# Antibody Fv variants against an Acidobacteriota adenosylmethionine decarboxylase

The Fv covers a patch of adenosylmethionine decarboxylase from an Acidobacteriota bacterium made up of a β-strand, a helix rich in charged residues, and neighbouring strand ends and loops. All structures and binding changes described here are computational predictions, not experimental observations.

Target sequence: MAVGKHIAPLRQSARSGQTRRHVLIDAWGSPAERLDDAEGIRALLERVVNVLGATLLDLSLRRFSPQGVTAVAMLAESHLAVHTWPELNYFAADLFYCGAGDSEKAMQLLVEELGAVEVRQHDVARGYDQRPAPVEAPAPSGGTQ

Starting design: VH: QVQLVQSGAEVKKPGASVKVSCKASGYTFTKYSISWVRQAPGQGLEWMGVITSYGATYYAQKLQGRVTMTTDTSTSTAYMELRSLRSDDTAVYYCARRQKNKMDVWGQGTTVTVSS VL: DIQMTQSPSSLSASVGDRVTITCRASEDIGSYFSWYQQKPGKAPKLLIYAADSLQTGVPSRFSGSGSGTDFTLTISSLQPEDFATYYCQQISIGRTFGQGTKLEIK

Backbone model:
């Protein structure tokens, strides 16, 4: 069921020129209790995926002792992952997404609901078309071997 | 009703310190962070820092080493202390409650004047 | 520090006009961005958070848009009470404000 958005396109090798966006987040200052709330994080990730308009294929979540959560949402449009360190009031998240949905709104919901004070975001272009142009090799010195 | 009530105006000499208080009411104090913002006469807003609900502090880089933010949960009061005052520290100092990524409730402001 | 540059620094407009104020960040800040209104002698008032979300109690003539480095505040039909100075703020790292845009009603 789409929540007010068009269904995001499935991952397609034939879509030429499409740039895939990989959003990476470091976030500081979150309350420890939110970062250790595994069921809250599960529900939050489901909402984030819904805001994104992505298709959720699977959601794996693990609690750690004495605290901390790792969760990975497998999407038809790649993935969303979150790792929390309640003892540091810190979490890292990444969204690798090739769909048409609003990645900014989705990641902002995550940051807001986990209560971060400071957030650093990096956006990385990914894809087959990101292969660097070859560097011209120096002329061979002898031509033997 | 959610309120932040700040301490009164201060007049200080250069080199002194000032400590401004911000008393909260109408909400669960320990659930929210408190930010501090100042505004020099005729100038724009300058963010100073934040103290989280659990006591961690994040300060503006230019104030690092001169500012200390604390809370007293038994009185629901936040404090901001600025040391080694200079004339360009003359400003109105505001506290604001931080809810998620917004400062939604502000104190009335405290005027601090630094003059010889 | 992330620098926030507002344009214009001052602006005059008539009641009923559509007004646009812009803010540019020195680096990509996603949508970690807010708009504030301040009237003389008063504390700032939050208008827009998360770049485009309207704060409770703020009239619907105010709207925000943008992400990354370029952000816009729009007042769709200017009212006399909108005379104020407007500040943008990034809320990523360091939480810096723009220098302000003074709006005068003519």
């Amino acid at each position: 069921m789409a929540v007010g958005k068009h269904i995001a396109p499935l991952r397609q090798s034939a879509r030429s020129g499409q740039t895939r966006r990989h959003v990476l987040i470091d976030a500081w200052g979150s309350p420890a209790e939110r970062l250790d709330d595994a069921e809250g994080i599960r529900a939050l990730l489901e909402r984030v995926v819904n805001v994104l308009g992505a298709t959720l294929l699977d959601l794996s979540l693990r609690r750690f002792s004495p605290q901390g959560v790792t969760a990975v949402a497998m999407l038809a449009e790649s993935h969303l992952a979150v790792h929390t360190w309640p003892e540091l009031n810190y979490f890292a998240a990444d969204l690798f997404y090739c769909g048409a949905g609003d990645s900014e709104k989705a990641m902002q919901l995550l940051v807001e609901e986990l209560g971060a004070v400071e957030v650093r975001q990096h956006d990385v272009a990914r894809g087959y078309d990101q292969r660097p142009a070859p560097v011209e090799a120096p002329a061979p010195s002898g031509g033997t071997q | 009703q959610v309120q932040l009530v700040q301490s009164g105006a201060e007049v200080k000499k250069p080199g002194a310190s000032v400590k401004v208080s911000c008393k909260a009411s109408g909400y669960t104090f320990t659930k929210y962070s408190i930010s501090w913002v100042r505004q020099a006469p005729g100038q724009g807003l300058e963010w100073m820092g934040v103290i989280t609900s659990y006591g961690a502090t994040y300060y503006a880089q230019k104030l690092q080493g001169r500012v200390t933010m604390t809370t007293d949960t038994s009185t629901s009061t936040a404090y901001m202390e600025l040391r080694s005052l200079r004339s360009d520290d003359t400003a109105v100092y505001y506290c604001a409650r931080r809810q998620k990524n917004k400062m939604d409730v502000w104190g009335q402001g405290t005027t601090v004047t630094v003059s010889s | 520090d992330i620098q926030m540059t507002q344009s214009p620094s001052s602006l005059s407009a008539s009641v009923g006009d559509r007004v646009t104020i812009t803010c540019r960040a020195s680096e990509d800040i996603g949508s970690y961005f807010s708009w504030y209104q301040q009237k003389p002698g008063k504390a700032p008032k939050l208008l827009i958070y998360a770049a485009d979300s309207l704060q409770t109690g703020v009239p619907s003539r105010f709207s925000g848009s943008g992400s990354g480095t370029d952000f816009t505040l729009t007042i769709s039909s200017l009212q006399p009470e909108d005379f104020a100075t407007y500040y943008c703020q990034q809320i990523s790292i360091g939480r810096t404000f723009g220098q302000g845009t003074k709006l005068e009603i003519k």

Numbering is sequential along each chain. Binder residues carry VH or VL, and unprefixed residues belong to the target.

Initially, CDR-L3 lies along the Val117–Asp123 strand, and CDR-H2 covers Trp28–Pro31. CDR-L1, CDR-L2 and CDR-H3 meet the Glu104–Glu113 helix. Each variant is built on and compared with the current lead, beginning with the starting design.

## VH Y58E + VL Y49F

Combining VH Y58E in CDR-H2 with the framework change VL Y49F gives a large predicted loss. VH Tyr58 rests against Trp28, Gly29, Val117 and Glu118 and hydrogen-bonds to the Gly29 backbone, while VL Tyr49 has no consistent contact. The variant cannot be placed reliably. Losing the ring and putting an acid near Glu118 is a plausible cause, though the changes are not separated.

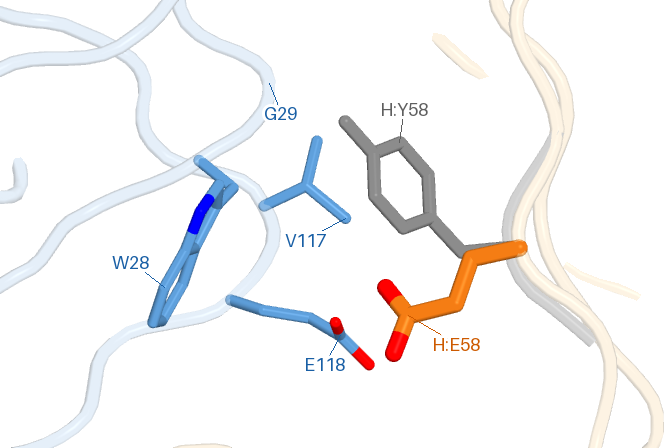
VH Y58E overlaid on the earlier pose, with the old side chain gray, the new one orange, and target Trp28, Gly29, Val117 and Glu118 blue. The close-ups each come from a single predicted structure, whose polar contacts are dashed; some don't hold up in repeat predictions, and the text doesn't count them.

## VH Y58N + VL A50L

With VH Y58N and the CDR-L2 change VL A50L, the Fv is expected to be a much weaker binder. VL Ala50 only grazes Gln108, and the variant has no dependable binding geometry. Asparagine is neutral, so loss of the VH Tyr58 ring would explain both substitutions better than repulsion alone, although the leucine may also contribute.

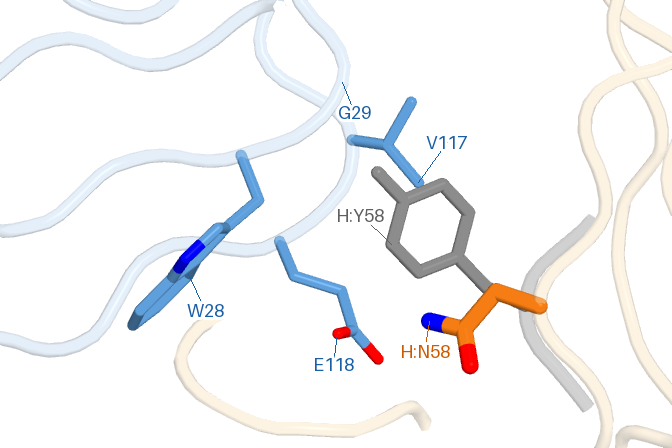
VH Y58N overlaid on the earlier pose, beside target Trp28, Gly29, Val117 and Glu118.

## VL I93R

VL I93R in CDR-L3 is predicted to be very harmful, and the starting design remains the current lead. VL Ile93 nestles against Trp28, Glu118 and Val119, whereas the arginine variant finds no well-defined position on the target. A long, charged side chain probably fits poorly where a compact hydrophobic one covers the strand.

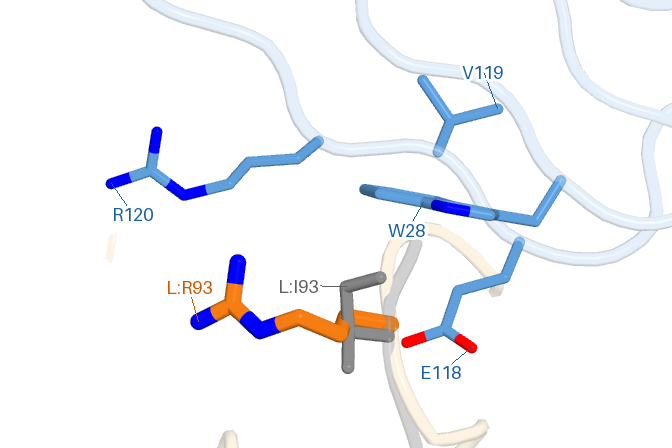
VL I93R with target Trp28, Glu118, Val119 and Arg120.

## VL G30K

VL G30K in CDR-L1 brings a predicted gain and becomes the current lead. Glycine only brushes Glu104 and Gln121, but lysine lies against Gln121 and Asp123, and framework VL Ser67 gains a hydrogen bond to Glu104. The added contact and a positive charge near two target acids may both help.

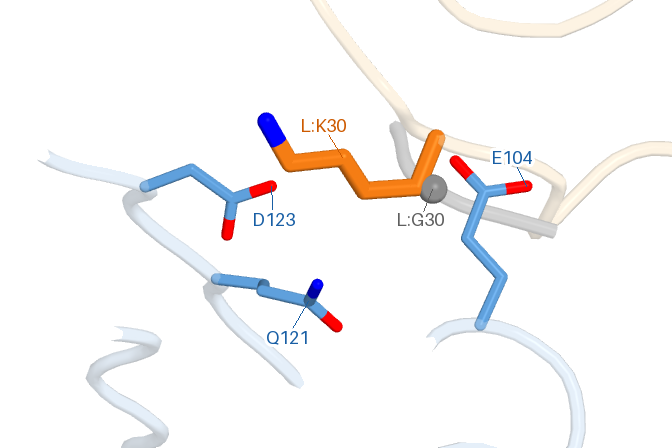
VL G30K near target Glu104, Gln121 and Asp123.

## VH K100G + VL D28E

VH K100G in CDR-H3 plus VL D28E in CDR-L1 leaves predicted binding about the same, and neither is kept. VH Lys100 leans on Glu112 and forms a salt bridge with Glu113, while glycine retains only a faint touch on Glu112. Neither acid at VL 28 engages the target steadily. VH Tyr54 loses contact with Gly29 and Ser30, but new packing on Val117 and Trp28 may compensate.

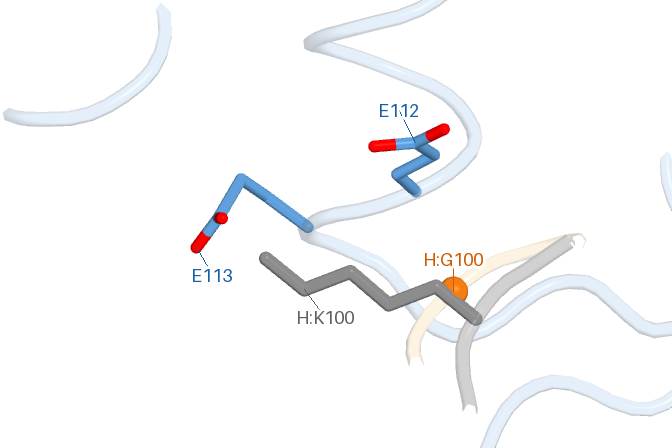
VH K100G beside target Glu112 and Glu113.

## VH N101Y

VH N101Y in CDR-H3 is expected to reduce affinity and is dropped. Asparagine sits against Glu112, and tyrosine reaches Val111 as well, but the backbone hydrogen bond between VL Ser31 and Gln108 disappears. The ring may disturb the fit along the helix by more than its extra packing repays.

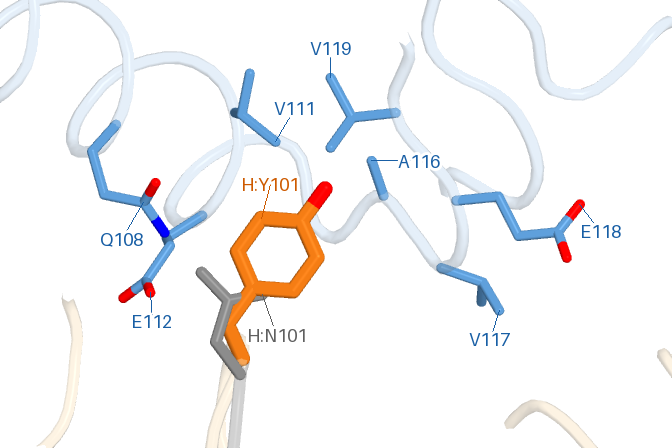
VH N101Y among target Gln108, Val111, Glu112 and Ala116–Val119.

## VH N101F + VL D28E

The VH N101F + VL D28E variant is a poorer predicted binder than the current lead. Phenylalanine extends the Glu112 contact to Val111, Ala116 and Val119, while VL 28 still has no stable partner. The VL Ser31 bond to Gln108 is again lost. The resemblance to tyrosine suggests that the difficulty is the bulky ring rather than its hydroxyl.

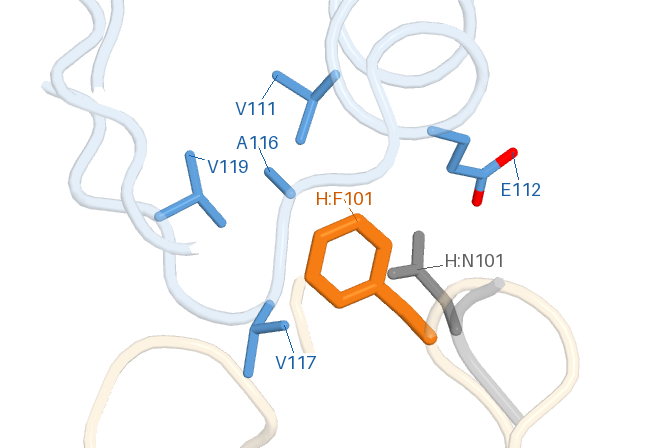
VH N101F with target Val111, Glu112, Ala116, Val117 and Val119.

## VL G94Y

VL G94Y in CDR-L3 produces a predicted loss and is not carried forward. Both residues make a backbone hydrogen bond to Glu118, so the contacts do not explain the result. Glycine may allow a loop shape that is harder to adopt with a side chain.

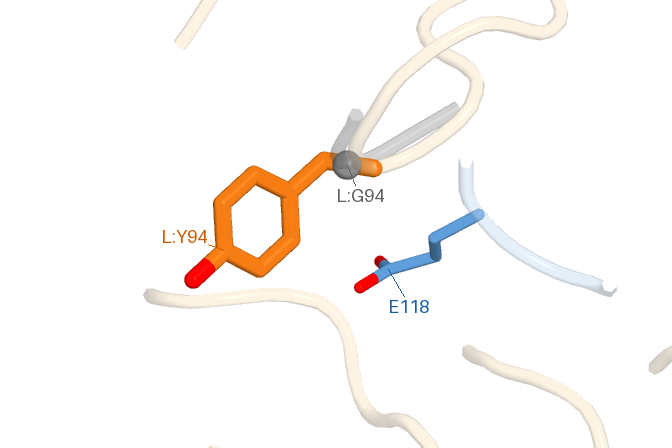
VL G94Y next to target Glu118.

## VH N101L + VL Y32F + VL I91L

Together, VH N101L, VL Y32F in CDR-L1 and VL I91L in CDR-L3 are predicted to be harmful, so the current lead stands. VH Leu101 adds Val111 to the Glu112 contact. VL Phe32 keeps Val119 and gains Val111, but loses tyrosine's packing on Gln108 and Gln121 and its hydrogen bond to Gln121. VL 91 skims the strand with either side chain. Trading polar groups for hydrophobic ones may be the cost, but no single change can be blamed.

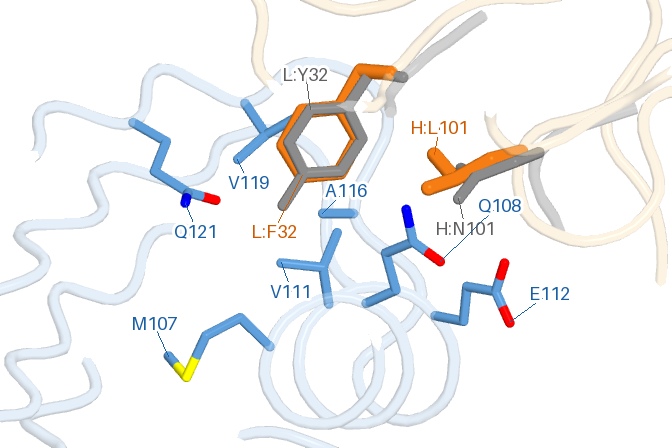
VL Y32F and VH N101L with target residues including Gln108, Val111, Glu112, Val119 and Gln121.

## VH Y58F + VL S31T

VH Y58F with VL S31T in CDR-L1 is predicted to be harmless but offers no advantage, and the pair is not adopted. In the current lead, VH Tyr58 contacts Gly29 and Val117. Phenylalanine gives up the Gly29 hydrogen bond and adds Trp28 and Glu118, suggesting that the ring matters more than the hydroxyl. VL Thr31 keeps the backbone bond to Gln108 and exchanges serine's Glu104 hydrogen bond for another to Gln108.

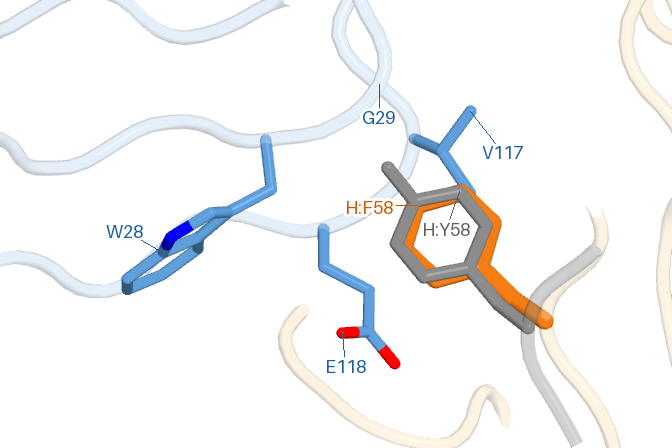
VH Y58F against target Trp28, Gly29, Val117 and Glu118.

## VH V50L + VL K30N + VL A50H

Expected affinity is essentially unchanged by VH V50L in CDR-H2 together with VL K30N and VL A50H, and none is retained. VH Leu50 firms up a marginal contact with Val117. VL Asn30 stays against Gln121 and hydrogen-bonds to Asp123, while VL His50 bonds to Gln108 and Glu112 where alanine hardly reaches the helix. These additions may be offset by VL Ser31 and VL Tyr32 losing contacts with Gln108.

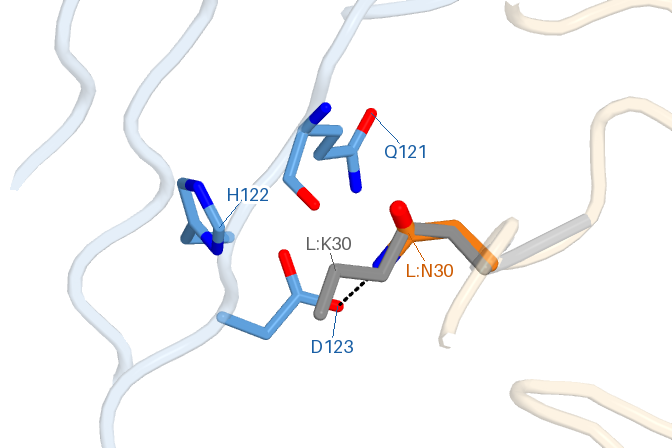
VL K30N with target Gln121, His122 and Asp123, the old binder overlaid on the new pose.

## VL S92L + VL G94E

A variant with VL S92L and VL G94E, both in CDR-L3, is a far poorer predicted binder and is discarded. VL Ser92 pairs backbone to backbone with Val119, and VL Gly94 makes a backbone bond to Glu118. The variant's placement is too uncertain to assign contacts. Leucine could crowd the pairing, and glutamate could restrict the loop or repel Glu118.

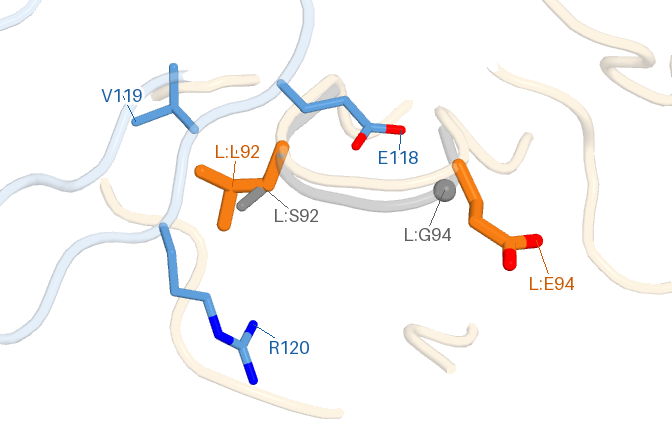
VL S92L and VL G94E along target Glu118, Val119 and Arg120.

## VH Y58V + VL S31T + VL R95G

VH Y58V, VL S31T and the CDR-L3 change VL R95G are jointly expected to reduce affinity sharply, leaving the current lead in place. VH Val58 touches Glu118 instead of Gly29 and Val117, and VL Gly95 lacks arginine's hydrogen bond to the Val117 backbone. VL Thr31 loses serine's bonds to the helix, and CDR-H3 loses its links to Ala116 and Glu113. Shortening two side chains around Val117 plausibly loosens the wider interface.

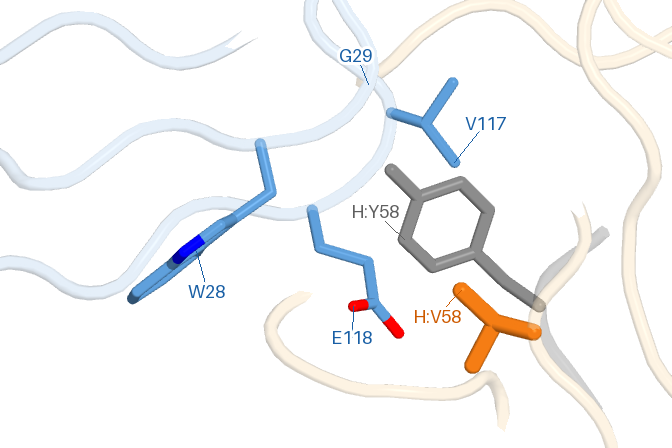
VH Y58V facing target Trp28, Gly29, Val117 and Glu118.

## VH S33D + VH Y58F + VL S92A

With VH S33D in CDR-H1, VH Y58F and VL S92A, the Fv is expected to be a stronger binder and becomes the current lead. VH Asp33 just reaches Val117, where serine has no lasting contact. VH Phe58 again trades the Gly29 hydrogen bond for packing on Trp28 and Glu118. VL Ala92 loses serine's side-chain bond to Val119 but preserves the backbone pairing, so small size seems sufficient there. The gain belongs to the combination, since no variant isolates its parts.

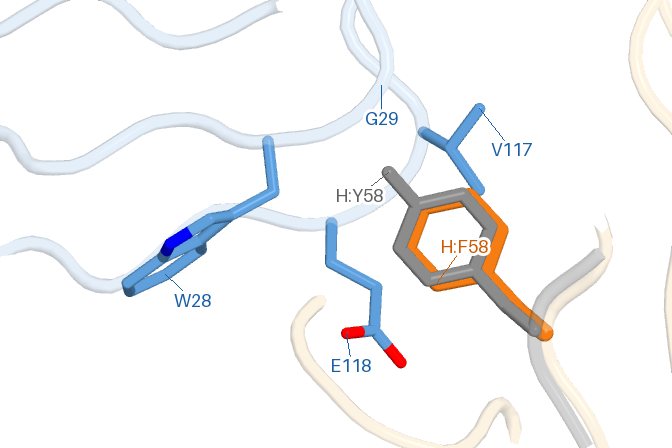
VH Y58F with target Trp28, Gly29, Val117 and Glu118.

## VL K30G + VL R95Y

VL K30G + VL R95Y is expected to enhance affinity, and both changes enter the current lead. Returning to glycine gives up lysine's packing on Glu104, Gln121 and Asp123, along with the Asp123 salt bridge present in this background. VL Tyr95 keeps the hydrogen bond to the Val117 backbone and also presses against that residue. VL Ile93 shifts from Trp28 to Arg120, and VL Tyr32 loses its Gln121 bond. Because VL G30K alone is predicted to be helpful, tyrosine is the likelier source of the gain, though it is not tested alone.

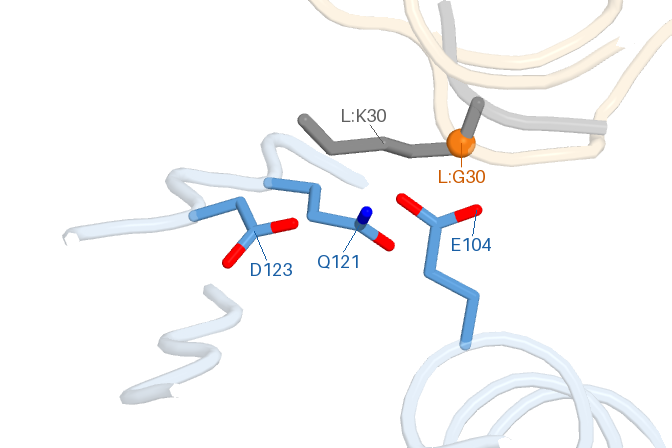
VL K30G near target Glu104, Gln121 and Asp123.

## VH A56L + VL D28E + VL Y95R

VH A56L in CDR-H2, combined with VL D28E and VL Y95R, gives a predicted loss and is not kept. VH Leu56 reaches Gly29 and Asn89, which alanine does not, but VH Tyr54 loses those same contacts. VL Glu28 avoids aspartate's close approach to the acidic Glu104 and Asp123. VL Arg95 retains the Val117 backbone bond without tyrosine's packing. That missing packing and competition with VH Tyr54 are both plausible causes.

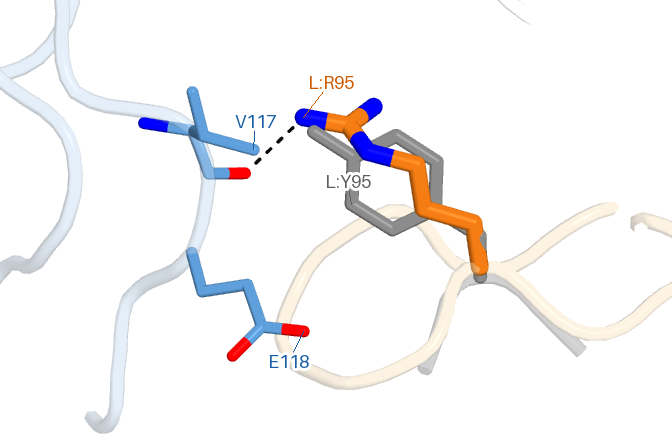
VL Y95R beside target Val117 and Glu118.

## VH S33D + VH Y58F + VL S92A + VL R95Y

The best design overall carries these four changes, with VL 30 back to glycine. It is a far better predicted binder than the starting design, and its interface is modelled with confidence.

Final design: VH: QVQLVQSGAEVKKPGASVKVSCKASGYTFTKYDISWVRQAPGQGLEWMGVITSYGATFYAQKLQGRVTMTTDTSTSTAYMELRSLRSDDTAVYYCARRQKNKMDVWGQGTTVTVSS VL: DIQMTQSPSSLSASVGDRVTITCRASEDIGSYFSWYQQKPGKAPKLLIYAADSLQTGVPSRFSGSGSGTDFTLTISSLQPEDFATYYCQQIAIGYTFGQGTKLEIK

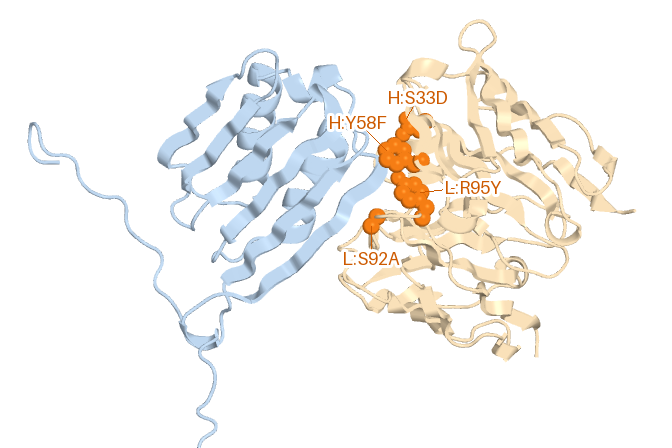
The final complex, with the target pale blue, the binder pale orange and side chains that differ from the start as orange spheres.

## What this target wants from a binder

The predictions favor a CDR-L3 that hydrogen-bonds along the Val117–Val119 stretch and covers it with nonpolar surface. That means a small residue at VL 92, hydrophobic isoleucine at VL 93, glycine at VL 94 and tyrosine at VL 95. Nearby, they favor an aromatic ring at VH 58, whose hydroxyl appears dispensable, with VH Tyr54 covering Gly29–Pro31.

Along the helix, the modelled preference is for small, polar asparagine at VH 101. The best design also keeps VL Tyr32 between helix and strand, and salt bridges from VL Asp52 to Lys105 and VH Lys100 to Glu113, although the latter seems replaceable. Lysine at VL 30 can help but is not required.

The predictions argue against arginine at VL 93, large residues at VL 94 and bulky hydrophobic residues at VH 101. Non-aromatic residues at VH 58, leucine at VL 92 and glycine at VL 95 also look unfavorable, though each appears only in combination. Extra contacts tend to bring no predicted gain when existing contacts with Gln108 are lost in exchange.